The target is a membrane-anchored ubiquitin-fold protein from Pentapetalae.

Target sequence: MAEVDDQLEIKFRLNDGSDIGPKAFPDATTVAALKETVISQWPREKENGPRTVKEVKLISAGKVLDNNKTVKDYRSPVSTLVDAVTTMHVIIQPLLTEKEKKPKDGDPKMNKCVCSIM

Starting minibinder sequence: SNGGLSAEELDYLYFRVYQIIIKGLNKGWSKRDILRSIRRALRYYSPAIRRRMMRWGDRIIDEEN

The predicted pose of the binder on its target:
């Protein structure tokens, strides 16, 4: 049977100090699903909300949360003493301005020499 | 330890440092310039907190880059 103690109350703190939640999440909830909640509950009065999980970064207690991991993976074993609300800070990183336009290490450097003729 | 900061204050400081990192990366700043900006933001914190955040920030920049 599902145990109520398998849940963590999480609030998502936005950069302006406002919060989404708090809302209870089961331990098995993936970080990707947490980010989907941020997307779906983004306040309507705020423009430029995230549209994809890749645009959302969650950080809590010095840990940048990985999409493949779960609430259980980041839950402190000693933090279950009280029904405390866990704050996860939200940073929105738009993919359109990401460094995808920079050629990294994929191309041979010889090709760049030809391009440097102005 | 926490260098006189509560758990909530320390958590907020990690978030603040992470914001500097992401902003700097989005602006195309070098790792050195990002770390310098972090150090300036931390100049009134204890040396232990500054060293902790600088080491953390150094690792996070490499992971995000």
């Amino acid at each position: 049977m599902a145990e109520v103690d398998d849940q963590l109350e999480i609030k998502f703190r936005l950069n302006d100090g406002s919060d989404i939640g708090p809302k209870a999440f089961p331990d098995a909830t993936t970080v990707a699903a947490l980010k989907e909640t941020v997307i779906s509950q983004w306040p309507r009065e705020k423009e430029n909300g995230p549209r994809t999980v890749k645009e959302v970064k969650l950080i809590s207690a010095g840990k940048v949360l990985d999409n493949n991991k779960t609430v259980k993976d980041y839950r402190s074993p000693v933090s279950t003493l009280v029904d405390a609300v866990t704050t996860m800070h939200v940073i929105i990183q738009p993919l359109l301005t990401e460094k995808e336009k920079k050629p990294k290490d994929g191309d041979p450097k010889m090709n760049k020499c030809v391009c440097s003729i102005m | 330890s926490n260098g006189g900061l509560s758990a909530e204050e320390l958590d907020y400081l990690y978030f603040r440092v992470y914001q500097i990192i992401i902003k700097g990366l989005n602006k195309g700043w070098s790792k050195r310039d990002i770390l310098r900006s972090i150090r300036r933001a931390l100049r009134y914190y204890s040396p232990a907190i500054r060293r902790r955040m600088m080491r953390w920030g150094d690792r996070i920049i490499d992971e995000e880059n």

All structures and binding changes described here are computed predictions, not laboratory measurements.

## Lys23 or Leu25

The first variant changes the binder's Leu25 to Lys, at a helix 1 position with no stable target contact, and leaves Lys23 as it is. Due to this edit, the predicted interaction is undermined, and the starting design remains the current lead. The lysine finds no partner either, although the binder shifts and its Asp11 gains packing against target Ala61. The contacts do not explain the loss.

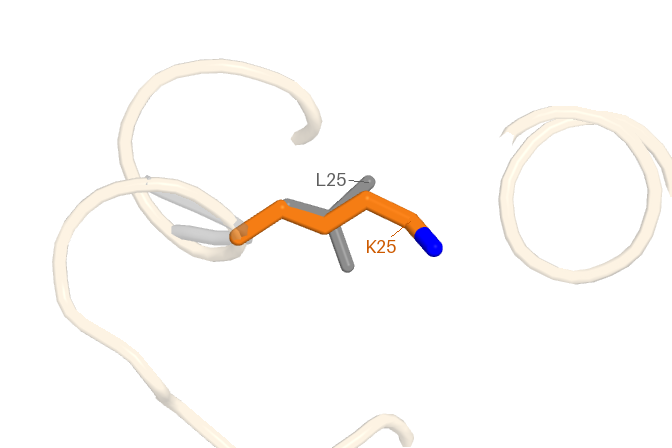
Leu25 to Lys, with the old binder overlaid on the new pose, the old side chain gray and the new one orange; target residues, blue in the close-ups, are too distant to appear here. The close-ups each come from a single predicted structure, whose polar contacts are dashed; the text counts only contacts that most of the models share.

## Lys23 to Met

Binder Lys23, also in helix 1, has no lasting contact with the target. With Met in its place, predicted binding rises, and this variant becomes the current lead. The methionine makes no stable contact of its own, but the binder repositions, so the benefit is probably indirect.

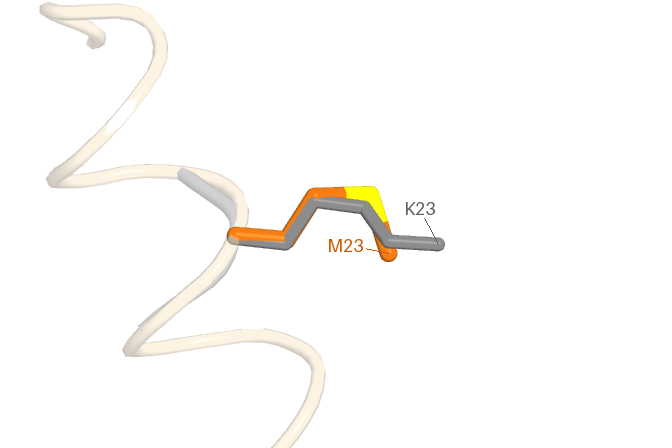
Lys23 to Met, with the old binder overlaid on the new pose and no target residue near enough to show.

## Asn26 to His

Asn26, in the binder's helix 1, lies against target Gln93 and hydrogen-bonds to it. Relative to the current lead, Asn26 to His makes the modelled interaction much weaker, and the edit is dropped. In an altered pose, the histidine rests on target Pro94 instead. Its bulkier ring probably cannot reproduce the small amide's fit with Gln93.

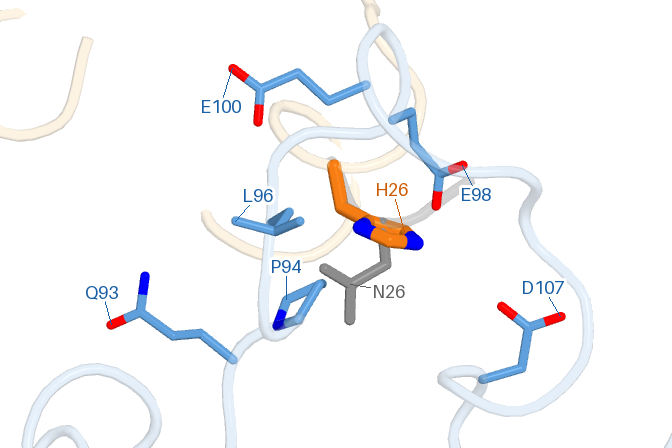
Asn26 to His, with target residues including Gln93, Pro94 and Leu96.

## Trp29 to Glu

Trp29 sits in a binder loop and only grazes target Asp107. As a variant of the current lead, Trp29 to Glu is predicted to bind about equally well, and it is not kept. The pose changes and the glutamate has no regular partner, suggesting that the tryptophan's glancing contact contributes little.

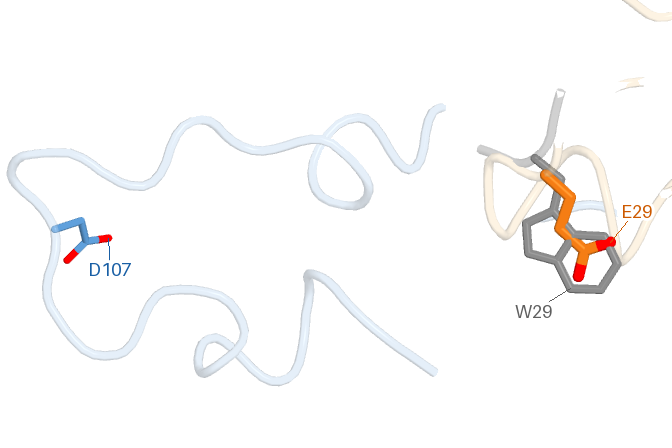
Trp29 to Glu, with target Asp107.

## Arg32 to Met

Arg32, in the binder's helix 2, does not consistently reach the target. The edit to Met leaves the computed interaction essentially undisturbed, and the lead stays as it is. The binder moves, but methionine also stays out of contact, so the charge here appears unimportant for recognition.

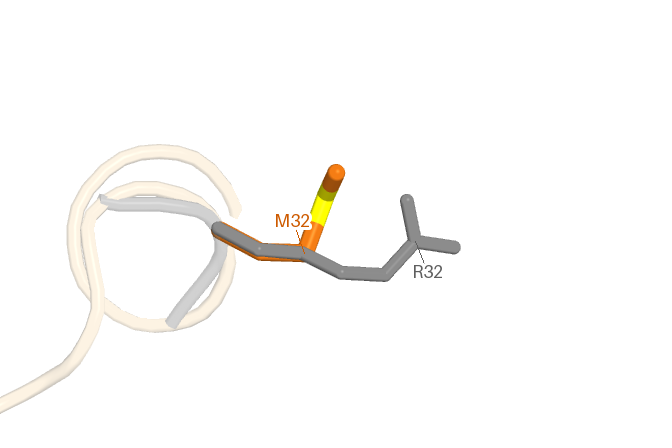
Arg32 to Met, with the old binder superimposed on the new pose and no target residue in range.

## Ser30 to Asp

Binder Ser30 is a loop residue without a stable partner on the target. With Asp in place, predicted binding stays level, and the edit is not carried forward. Despite a change in pose, the aspartate forms no lasting contact, which may be why the added charge is tolerated.

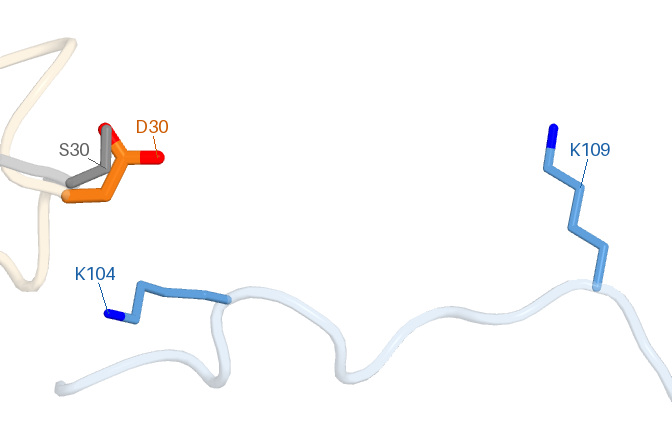
Ser30 to Asp, with target Lys104 and Lys109.

## Tyr18 to Glu

Tyr18, in the binder's helix 1, nestles against target Lys57, Ile59, Val64 and Ile91. Relative to the current lead, Tyr18 to Glu makes the predicted interaction far weaker, so Tyr stays. The variant cannot be placed reliably on the target. Although glutamate could in principle pair with Lys57, the patch is mostly hydrophobic and probably suits a broad ring much better than a carboxylate.

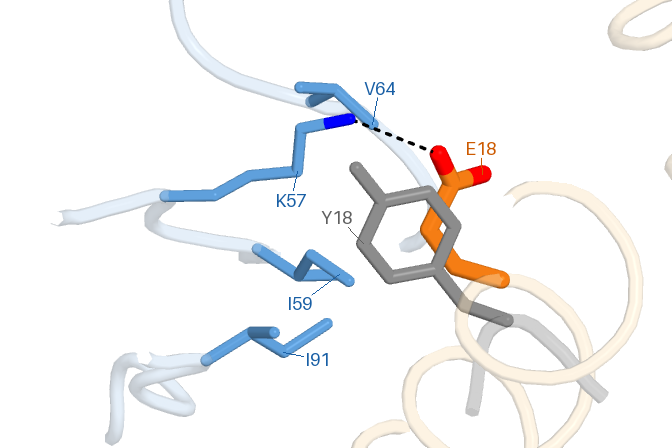
Tyr18 to Glu, with target Lys57, Ile59, Val64 and Ile91.

## Ile60 to Arg

Ile60, in the binder's helix 3, just brushes target Val64. The variant carrying Ile60 to Arg is predicted to be a stronger binder and becomes the current lead. The pose adjusts, and the arginine packs against Val64. Its longer side chain likely reaches a nonpolar surface that isoleucine only skims, an example of how a charged residue can be useful for packing.

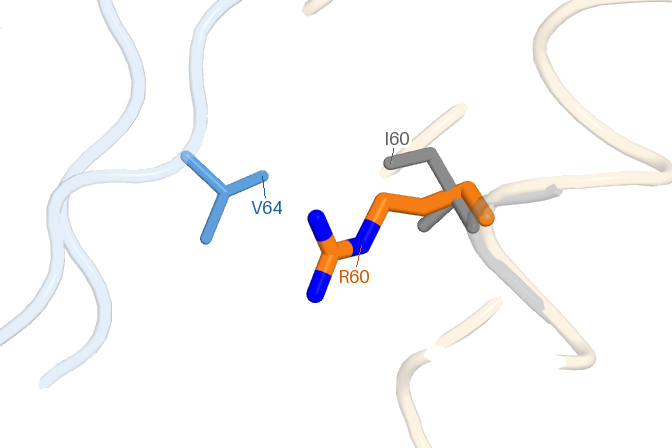
Ile60 to Arg, with target Val64.

## Arg60 to Lys

The binder's new Arg60, resting on target Val64, now changes to Lys. Due to this edit, the modelled interaction is severely undermined, and Arg is retained. Lysine still lies against Val64, so the contacts leave the drop unexplained. Positive charge alone seems insufficient, and arginine's flat guanidinium group or extra reach may matter.

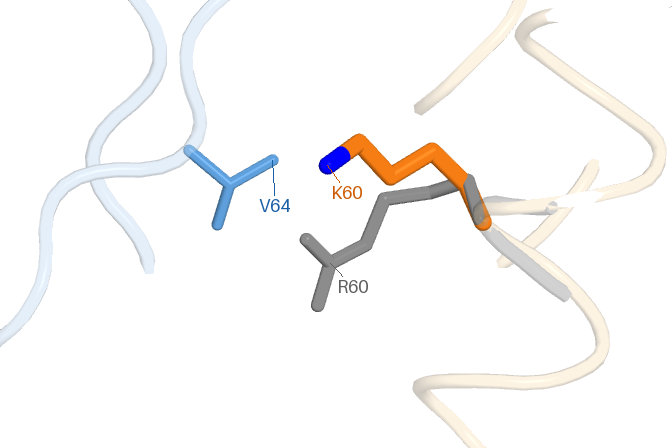
Arg60 to Lys beside target Val64, with the old binder overlaid on the new pose.

## Tyr18 to Ser

This edit puts a small polar residue where binder Tyr18 covers target Lys57, Ile59, Val64 and Ile91. With Ser in place, predicted binding falls sharply, and the lead is unchanged. No dependable bound arrangement emerges. Serine keeps a hydroxyl but lacks the ring, which points to tyrosine's size and packing surface as the likely requirement.

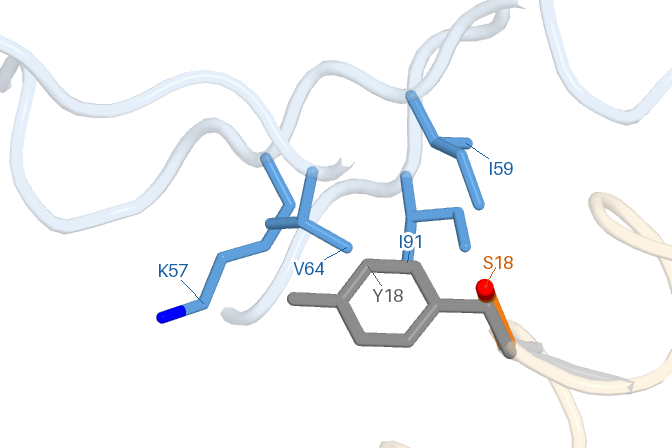
Tyr18 to Ser, with the variant overlaid on the earlier pose beside target Lys57, Ile59, Val64 and Ile91.

## Gln19 to Tyr

Gln19, in the binder's helix 1, leans on target Ile91. Relative to the current lead, Gln19 to Tyr makes the computed interaction stronger, and the edit is carried forward. The binder resettles with tyrosine against the same Ile91. An aromatic ring probably offers this hydrophobic strand residue a better surface than a polar amide does.

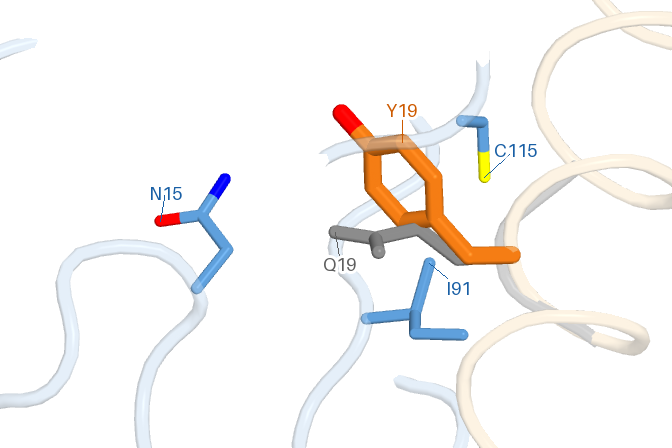
Gln19 to Tyr, with target Asn15, Ile91 and Cys115.

## Tyr19 to Pro

Binder Tyr19, now in contact with target Ile91, changes to Pro. This variant is expected to be a far weaker binder than the current lead and is set aside. Its position on the target is uncertain, so no new contacts can be assigned. Proline lacks the backbone NH needed for helical hydrogen bonding, and it likely distorts helix 1 as well as removing the aromatic contact.

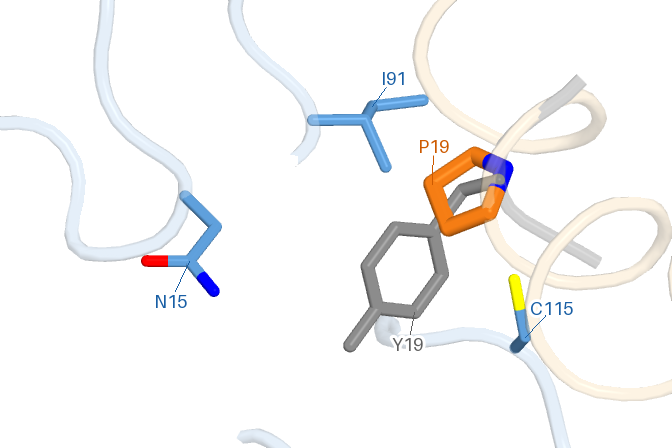
Tyr19 to Pro, with the variant overlaid on the earlier pose beside target Asn15, Ile91 and Cys115.

## Glu63 to Ala

Glu63, in the binder's helix 3, has no persistent target contact. Trimming it to Ala leaves the predicted interaction about as it was, and the lead keeps Glu. The pose moves, but alanine does not engage the target either, so this side chain appears dispensable to the interface.

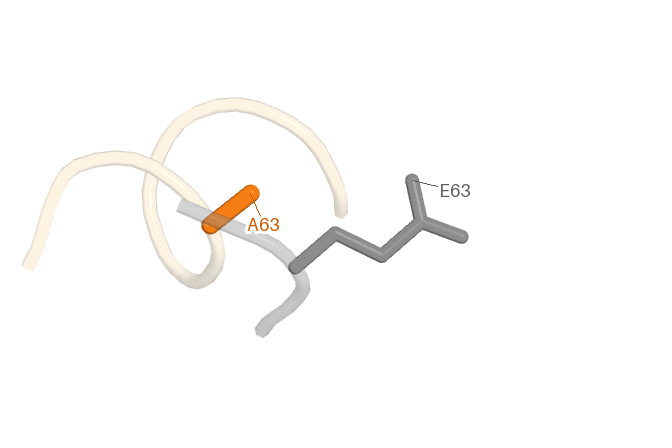
Glu63 to Ala, with no target residue close enough to show.

## Trp29 to Val

In the current lead, the binder's loop residue Trp29 has no stable contact with the target. With Val in place, modelled binding stays level, and the edit is not adopted. Valine likewise finds no partner as the binder shifts. Similar results for aromatic, acidic and small branched residues suggest that the target asks little of this position.

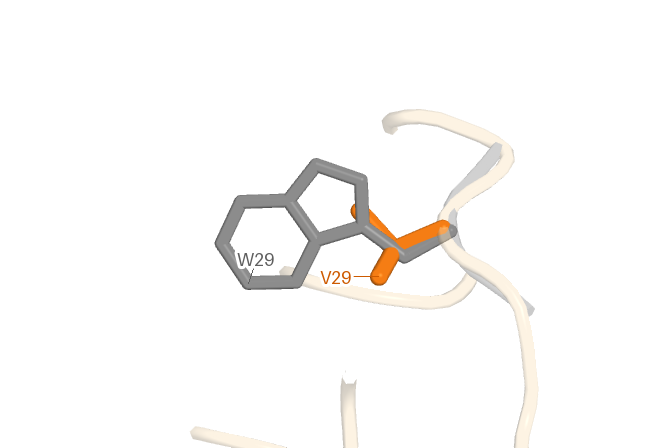
Trp29 to Val, with the old binder superimposed on the new pose and no target residue in range.

## Tyr12 to Trp

Tyr12, in the binder's helix 1, makes only marginal contact with target His89. Relative to the current lead, Tyr12 to Trp makes the predicted interaction neither stronger nor weaker, so Tyr stays. Tryptophan touches His89 just as lightly. The position is probably too peripheral for a larger ring to add useful packing.

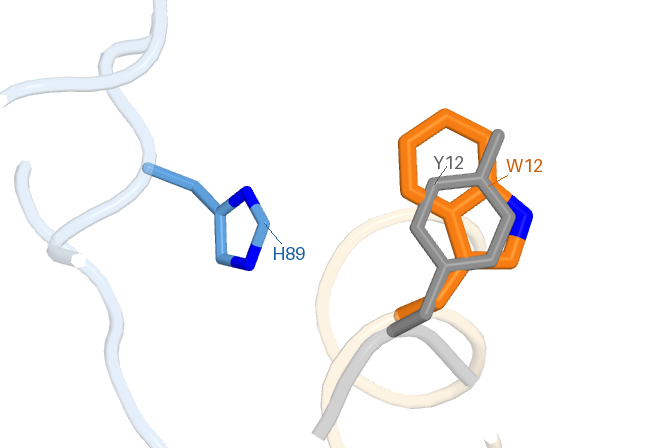
Tyr12 to Trp, with target His89.

## Arg16 to Asn

Binder Arg16 lies in helix 1 without a regular target partner. As a variant of the current lead, Arg16 to Asn is predicted to be an equally effective binder, and it is not kept. In a changed pose, the asparagine meets target Met110 and Cys115. These lie near the target's C-terminus, which may be too mobile for such contacts to help.

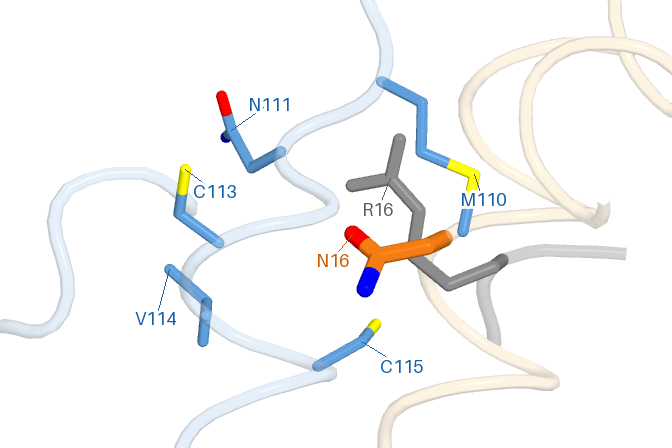
Arg16 to Asn, with target Met110, Asn111, Cys113, Val114 and Cys115.

## Tyr18 to Val

Here a small hydrophobic residue replaces binder Tyr18, which spans target Lys57, Ile59, Val64 and Ile91. Due to this edit, the computed interaction is greatly undermined, and Tyr is retained. Valine touches target Ile59 and Gly62 but misses the rest of the patch. As the binder moves, its Tyr14 gains contact with target Ala61, while its Asp11, Ile22 and Trp56 lose their packing against target Ala61, Gln93 and Ile59, respectively. Together with the Glu and Ser variants, this suggests that a large ring is needed to seat the binder and that hydrophobicity alone is not enough.

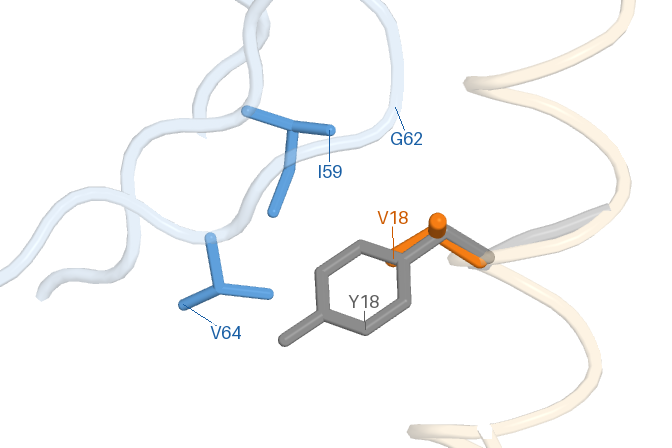
Tyr18 to Val beside target Ile59, Gly62 and Val64, with the old binder overlaid on the new pose.

## Glu64 to Ile

Glu64, in the binder's helix 3, forms a salt bridge with target Lys57. With Ile in place, predicted binding falls steeply, and the edit is dropped. Isoleucine makes no lasting contact and the pose changes. Binder Asp11 loses its packing against target Ala61, and binder Phe15 and Trp56 both come away from target Ile59. The charge pair probably helps hold the binder in register over the hydrophobic patch.

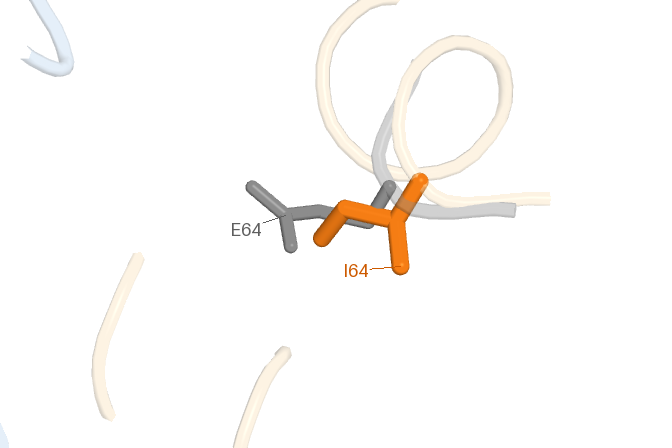
Glu64 to Ile, with the old binder overlaid on the new pose and no target residue near enough to show.

## The resulting design

The best design overall carries Lys23 to Met, Ile60 to Arg and Gln19 to Tyr. It is predicted to bind far better than the starting design, and its interface is modelled with confidence.

Final sequence: SNGGLSAEELDYLYFRVYYIIIMGLNKGWSKRDILRSIRRALRYYSPAIRRRMMRWGDRRIDEEN

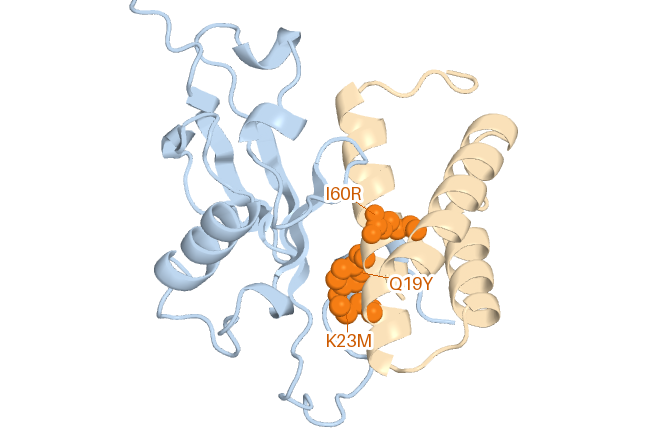
The whole final complex, with the target pale blue, the binder pale orange and the side chains that differ from the start as orange spheres.

## What this target wants

The predictions favor a binder whose helices 1 and 3 cover the hydrophobic surface formed by target Ile59, Val64 and Ile91. Binder Tyr18 is central and appears to need its large ring. An aromatic residue also suits binder position 19, against target Ile91, and Arg does better than Ile or Lys at position 60, against target Val64. At the edges, the predictions favor an acid at binder position 64 to pair with target Lys57, and the small Asn at position 26 beside target Gln93, although the final model shows packing there without the earlier hydrogen bond. Met is preferred to Lys at binder position 23 for reasons the contacts do not reveal.

Other binder residues complete the modelled interface, but their preferences are untested. Asp11 hydrogen-bonds to target His89 and the Ala61 backbone, and Tyr14 lies on target Gly62. Phe15 covers target Ile59, His89 and Ile91, while Ile22 meets target Ile91 and Gln93. Trp56 sits against target Ile59 and Val64 and hydrogen-bonds to the Gly62 backbone.

On the binder, the predictions argue against small or acidic residues at position 18, Pro at 19, Lys at 25 or 60, His at 26 and loss of the salt bridge at 64. The edits tried at positions 12, 16, 29, 30, 32 and 63 are tolerated but bring no predicted gain.